# Substitutions in a nanobody against a tail assembly chaperone

The site on this tail assembly chaperone posed a problem of mixed chemistry. Its largely helical surface interleaved valines and leucines with glutamates, asparagines and serines, so a binder had to cover nonpolar patches without stranding the polar groups beside them. Structures and binding effects were all calculated, and experiments would be needed to confirm them.

Target sequence: MQSLNFKTPLKTYAINNDESTVIKINTTDYSLVERINKLTERTEALVQKYKNMKPEDVTFEIFLDVDKEIRKEIDYVLGAGVSQGAFGDVNCLSICDDGSMIFENFLNCVVPVIVSDIENAHAQQSKHIEKYLNQAKRLAK

Starting nanobody (VHH): QVQLVESGGALVQPGGSLRLSCAASGFTVRFHHMRWYRQAPGKEREWVAGMGLLLKSDSYEDSVKGRFTISRDDARNTVYLQMNSLKPEDTAVYYCNVQRRGDYWGQGTQVTVSS

Co-folded model of the target and the binder:
Amino acid sequence: MQSLNFKTPLKTYAINNDESTVIKINTTDYSLVERINKLTERTEALVQKYKNMKPEDVTFEIFLDVDKEIRKEIDYVLGAGVSQGAFGDVNCLSICDDGSMIFENFLNCVVPVIVSDIENAHAQQSKHIEKYLNQAKRLAK
Amino acid sequence: QVQLVESGGALVQPGGSLRLSCAASGFTVRFHHMRWYRQAPGKEREWVAGMGLLLKSDSYEDSVKGRFTISRDDARNTVYLQMNSLKPEDTAVYYCNVQRRGDYWGQGTQVTVSS
């Protein structure tokens, strides 16, 4: 069987070296940076609301509901199944050894890498377009 | 192209204050781990402060805790280091750093604390 291969702007990231859990990003889609920005803002707002509650008002139901909302936001922006692959059955507000919540560590790891790759792809595209525009100007003389 | 340009270094008396700026281009500071380092003459470059990315608090080297504050202005794509209660041992060249797929550094700005 012959494989036909070509270069694409699609980039795949494995989570915690688990190839069954991947994030697939079109690195030329700069609108994704704005969606990632909104993801970080919404998750921060959800956690601040949770942290501002009195301890007696924090129920298991609220803890589960916030987890579901954060997972929904992650999956909407980064892809279906991403939060399940990253967190499994563990509530993503659970505290890691460093005092951070699991979802914080996930986003602090993932966001800079993905945004960096989108920024780099955009810079390369702008350079490529500028090259063609300069060639077109020379030919128009 | 990623570029970091520090400014605001000056000669200041002990107990004084300075604010350093790091203007960034080629990337968005909001989404990246921005850090300040310093290097005194004859010494190795040492970490001073790191920007919290999401909810995690900003972090500081022990000798500057309570005196230095890292912050950012997303509209200007600029990171700051507010330095208060300056001591002669704070004298160094201060460097802005970002880690993306490698380390990027600015040219540095000289801070001198002397009476």

Residues were numbered sequentially along each chain, without an antibody numbering scheme. The starting nanobody used all three binding loops: CDR1 (including positions 27–33), CDR2 (53–58) and CDR3 (100–102). In each round, a script made substitutions in the incumbent, the best design so far, and the variant was compared with it.

## Round 1: F31I/L53S

In CDR1, F31 lay against target V33, N37, V111 and V115, while L53 in CDR2 rested on target N108 and P112. Replacing them with isoleucine and serine gave a large predicted loss, and the starting design remained the incumbent.

The variant could not be placed reliably on the target. Both substitutions removed nonpolar bulk, a plausible cause, but their effects could not be separated.

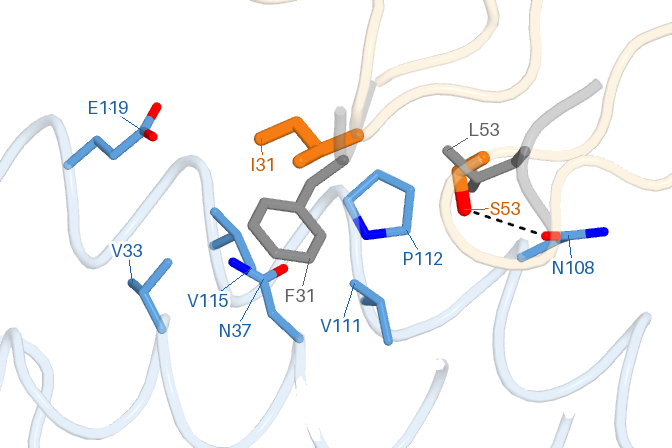
F31I/L53S near target V33, N37, N108, V111, P112 and V115, with old side chains gray, new ones orange and target residues blue. These views use one predicted model apiece and draw its polar contacts as dashes; a bond that most other predictions lack is treated as absent in the text.

## Round 2: R101E

R101 in CDR3 formed a salt bridge with target D117 but also sat near the positive charge of target K11. With glutamate there, the nanobody was predicted to bind more tightly, and it became the incumbent.

E101 only grazed target S116 and N120. Relief of the repulsion from K11 may have outweighed the lost salt bridge, since the new side chain added little contact of its own.

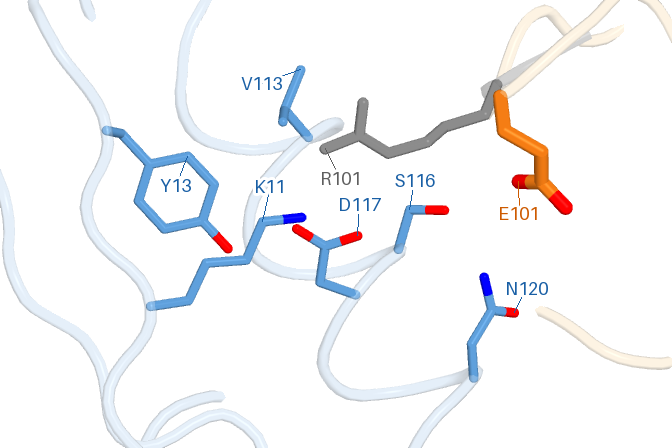
R101E with target K11, S116, D117 and N120.

## Round 3: F31M

Methionine replaced the F31 ring that covered target V33, N37, V111 and V115. The result was a predicted loss, so phenylalanine stayed.

M31 touched target I36, N37 and V115 but no longer reached V33 or V111. Binder E101 gained a hydrogen bond to target N120, evidently too little to compensate. A slim, flexible chain probably covered the valine patch less well than a broad ring.

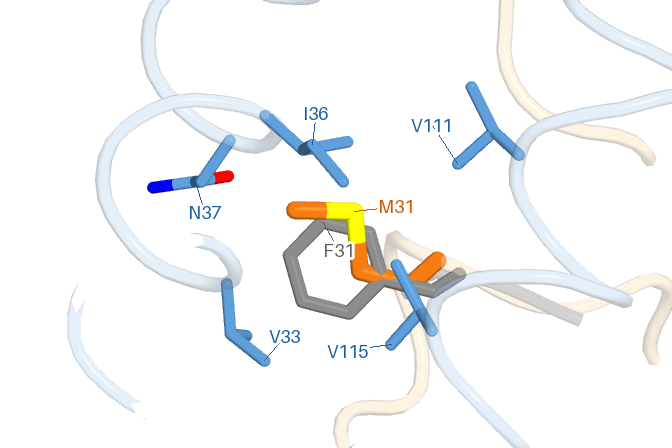
F31M among target V33, I36, N37, V111 and V115.

## Round 4: F31G/L54I/E101W

This round changed F31 on the valine patch, L54 against target T40, E44, E104 and L107, and E101 at the fringe near target S116 and N120. Predicted binding fell sharply, and the variant was dropped.

No dependable complex emerged. Glycine left nothing to cover the valines, though the altered branching at 54 or the bulky tryptophan could also have contributed.

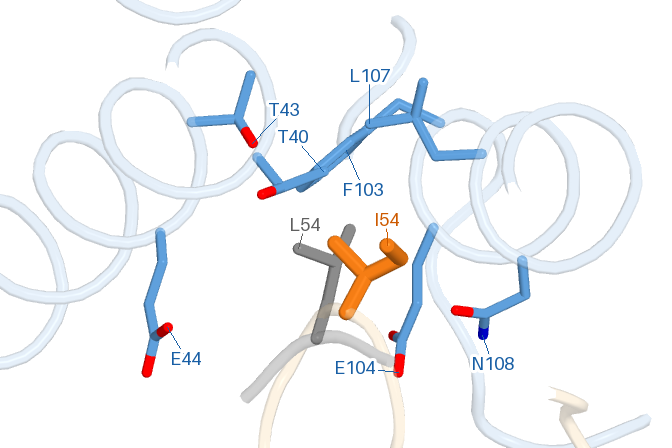
L54I beside target T40, E44, E104 and L107.

## Round 5: F31R

Arginine alone was substituted for F31, the residue facing target V33, N37, V111 and V115. This variant was predicted to bind far more weakly and was discarded.

Its position on the target was uncertain. Because nothing else changed, the loss belonged to position 31, where a charged group was presumably a poor partner for valines.

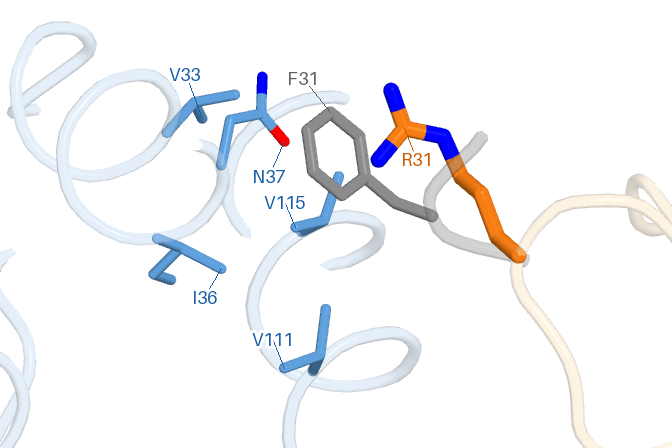
F31R with target V33, I36, N37, V111 and V115.

## Round 6: F27H/R30H/H33R

Within CDR1, F27 brushed target E119, R30 hydrogen-bonded to target T40, and H33 lay against target N108 and bonded to its backbone. The substitutions together produced a large predicted loss, leaving the incumbent in place.

The model offered no trustworthy arrangement to inspect. Histidine may have been too short at 30, or arginine too long at 33, but neither was tested alone.

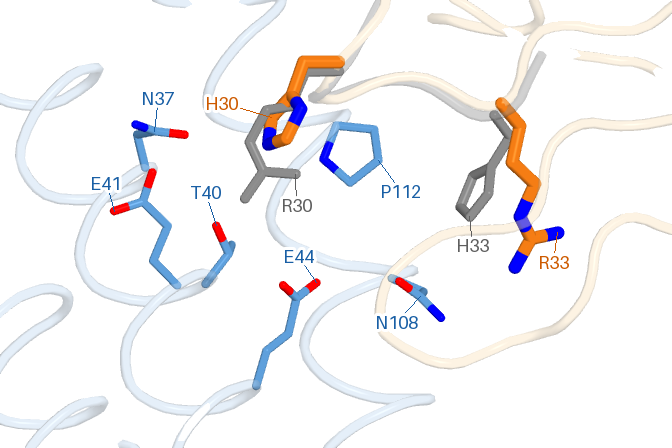
R30H and H33R near target N37, T40, N108 and P112.

## Round 7: R30H/F31N

Histidine replaced R30, the partner of target T40, and asparagine replaced F31 on the valine patch. Much weaker binding was predicted, and neither was kept.

The binding geometry was unresolved. A small polar amide at 31 would be expected to cover valines poorly, although R30H may have shared the blame.

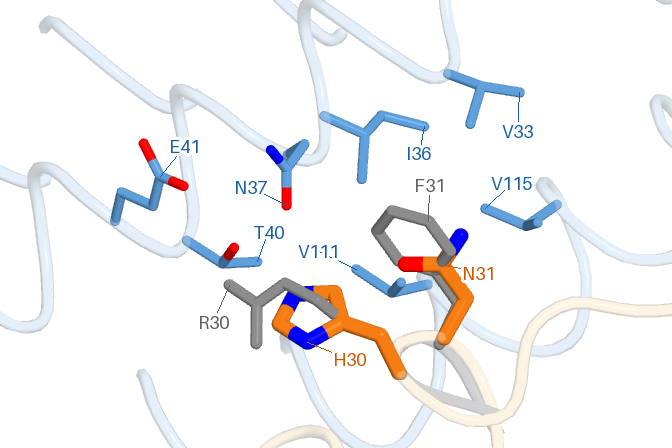
R30H/F31N, laid onto the earlier design's pose, with target V33, N37, T40, V111 and V115.

## Round 8: R30N/L54R/E101S

Beforehand, R30 bonded to target T40, L54 contacted target T40, E44, E104 and L107, and E101 skimmed target S116 and N120. The incumbent stood, as the variant showed a large predicted loss.

No credible docking arrangement was found. Nearby glutamates might have seemed inviting for arginine at 54, but leucine's nonpolar contacts may have mattered more. The other substitutions left that uncertain.

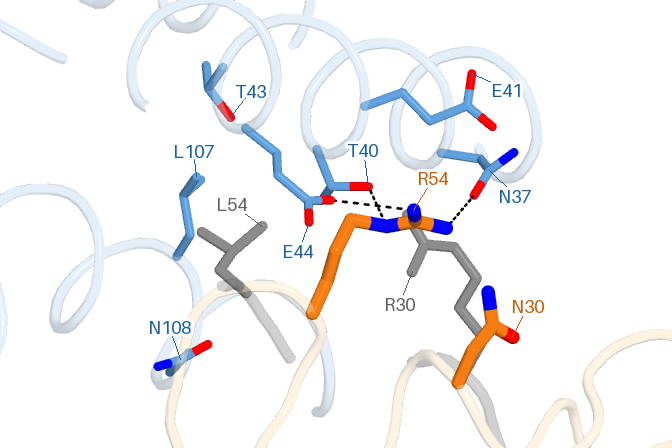
L54R and R30N near target T40, E41, E44 and L107.

## Round 9: H32Y/D58T

H32 in CDR1 lay along target P112, S116 and E119 and hydrogen-bonded to E119, whereas D58 in CDR2 had no lasting target contact. The pair brought a predicted gain and was carried forward.

Y32 kept those contacts, reached target V115 and added a hydrogen bond to the backbone of target S116. Binder T28 gained a bond to target E119, while binder R100 lost one to target S116. T58 stayed out of contact. Tyrosine's larger ring and hydroxyl seemed the likelier source of the gain, though removing the charge at 58 could have helped.

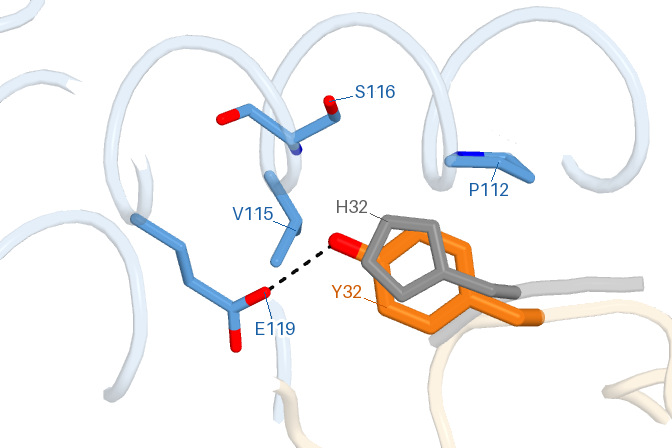
H32Y against target P112, V115, S116 and E119.

## Round 10: F27Y/L54Y/R100K

F27 lay at the edge of target E119, and L54 contacted target T40, E44, E104 and L107. R100 in CDR3 rested on target S116, formed a salt bridge with E119 and bonded to N120. The variant was predicted to bind more weakly and was set aside.

Y27 remained peripheral. Y54 bonded to target T43 but left T40 and L107, and binder L55 lost its packing against target E44. K100 kept the salt bridge and bonded to S116 instead of N120. The new polar contacts apparently did not repay the lost packing.

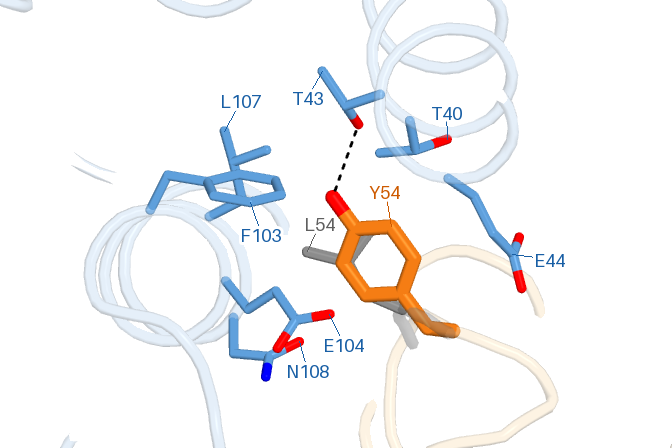
L54Y with target T40, T43, E44, E104 and L107.

## Round 11: L55K

L55 in CDR2 lay against target E44 and V47 and made a backbone hydrogen bond with E44. Lysine gave a predicted loss, and leucine was retained.

K55 scarcely met E44, despite their opposite charges. Binder L53 gained a backbone bond to target N108, but binder L54 lost target T40 and L107, and binder K56 came near the like-charged target K51. The cost probably came from this rearrangement of the loop as it then stood.

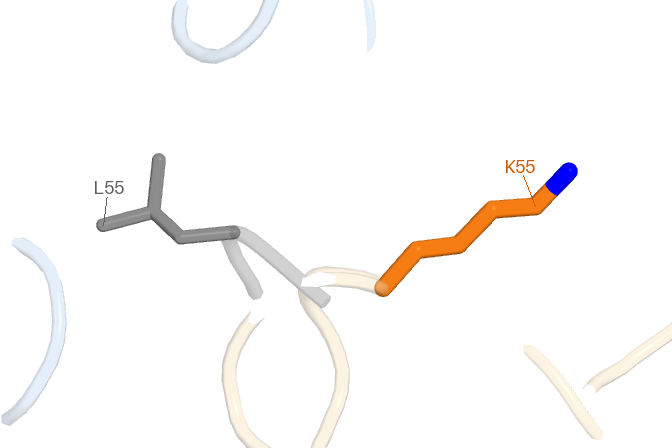
L55K, with the old binder laid onto the new pose and no target residue close enough to be drawn.

## Round 12: R30Y/F31D/L53M

By now R30 bonded to target N37 and T40 and formed a salt bridge with E44. F31 covered target V33, I36, N37, V111 and V115, and L53 touched target N108, V111 and P112. Changing all three caused a steep drop in predicted binding, so none was adopted.

The complex was too uncertain to interpret. Aspartate facing the valines was an obvious suspect, but was not isolated.

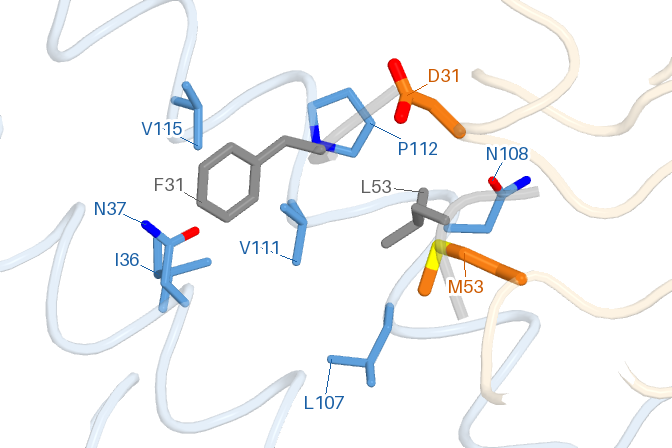
L53M and F31D near target I36, N37, N108, V111, P112 and V115.

## Round 13: F27Q/R30L/Y32I

F27 grazed target E119, R30 engaged target N37, T40 and E44, and Y32 spanned target P112, V115, S116 and E119. A large predicted loss followed, and the incumbent was unchanged.

No reliable binding mode appeared. Leucine and isoleucine could not supply the side-chain hydrogen bonds of R30 and Y32, which may have explained the result.

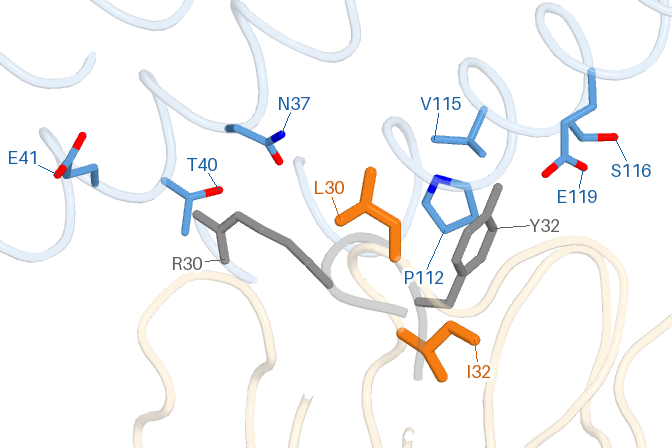
Y32I and R30L with target N37, T40, P112, V115, S116 and E119.

## Round 14: F27I/R30K

Isoleucine replaced F27 beside target E119, and lysine replaced R30 at target N37, T40 and E44. Binding was predicted to weaken, and the pair was not kept.

I27 stayed marginal. K30 retained N37, lost T40 and moved its salt bridge to target E41. Binder R100 gained hydrogen bonds to target S116 but lost its salt bridge with target E119. These rearrangements, or a change in loop support from position 27, could have caused the loss.

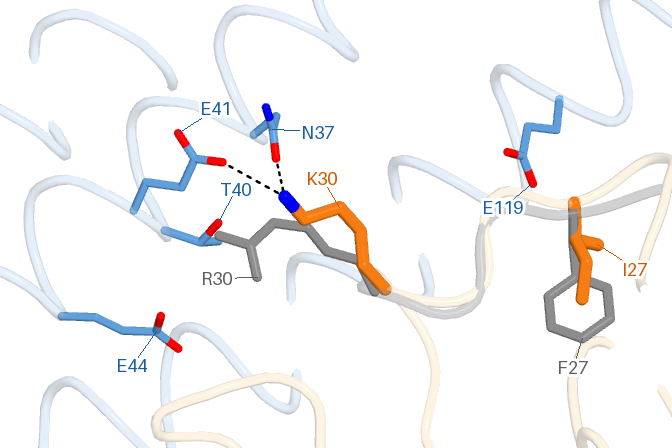
R30K and F27I near target N37, T40, E41, E44 and E119.

## Round 15: H33P/K56S/S57N

H33 rested on target N108 and bonded to its backbone, while K56 and S57 in CDR2 had no persistent target partners. This variant was predicted to bind more tightly and became the incumbent.

P33 lay against target N108 and P112. S56 hydrogen-bonded to target E44, and N57 to target S100, E104 and N108. Binder L53 gained target L107 and a backbone bond to N108 but left P112, while binder L54 exchanged target T40 and E104 for F103. Short polar side chains probably suited this rim of acids and amides, and proline may have stiffened CDR1, but no single substitution could be credited.

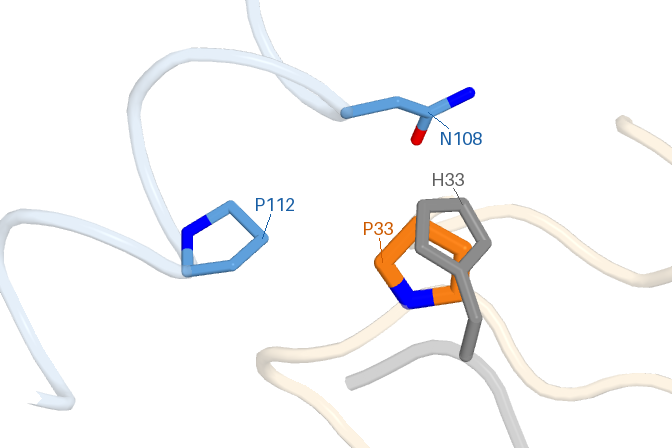
H33P with target N108 and P112.

## Round 16: R30K/L55K/G102S

In the new incumbent, R30 touched and bonded to target N37, L55 made only a backbone bond with target E44, and G102 in CDR3 had no stable contact. Predicted binding was essentially unchanged, so the incumbent was retained.

K30 and K55 preserved those hydrogen bonds, S102 remained out of contact, and binder L53 regained target P112. Unlike in round 11, L55 had no packing to lose, which may explain why lysine was now tolerated.

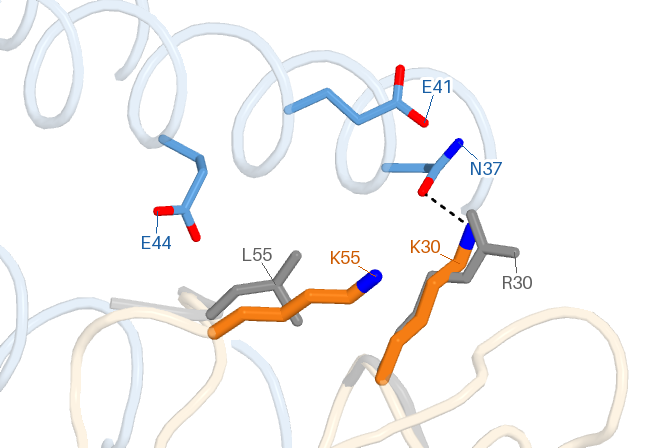
R30K and L55K near target N37, E41 and E44.

## The final design

The best design came from round 15 and carried H32Y/H33P/K56S/S57N/D58T/R101E. It showed a large predicted gain over the start, with a confidently modelled interface.

Final sequence: QVQLVESGGALVQPGGSLRLSCAASGFTVRFYPMRWYRQAPGKEREWVAGMGLLLSNTSYEDSVKGRFTISRDDARNTVYLQMNSLKPEDTAVYYCNVQREGDYWGQGTQVTVSS

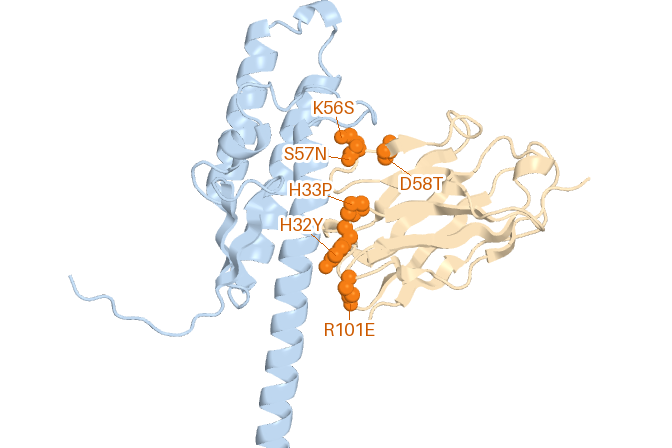
The whole final complex, with the target pale blue, the binder pale orange and side chains that differ from the start as orange spheres.

## What this target wants from a binder

The predictions favored phenylalanine at binder position 31, covering target V33, I36, V111 and V115. Every variant that replaced it fared worse, including methionine and arginine tested alone. Beside it, the favored design used tyrosine at 32 to combine packing with hydrogen bonds to target S116 and E119, and a compact proline at 33 against target N108 and P112.

In CDR2, the predictions favored leucines at 53 and 54, reaching target L107, V111 and F103, and short polar residues at 56 and 57 for target E44, S100, E104 and N108. These preferences came from combined substitutions and were less certain. The best design also kept R30 bonded to target N37 and R100 paired with target E119, while glutamate was preferred to arginine at 101.

The predictions argued against small or charged residues on the valine patch, positive charge near target K11, and giving up CDR2 packing merely to place a lysine or arginine near a glutamate.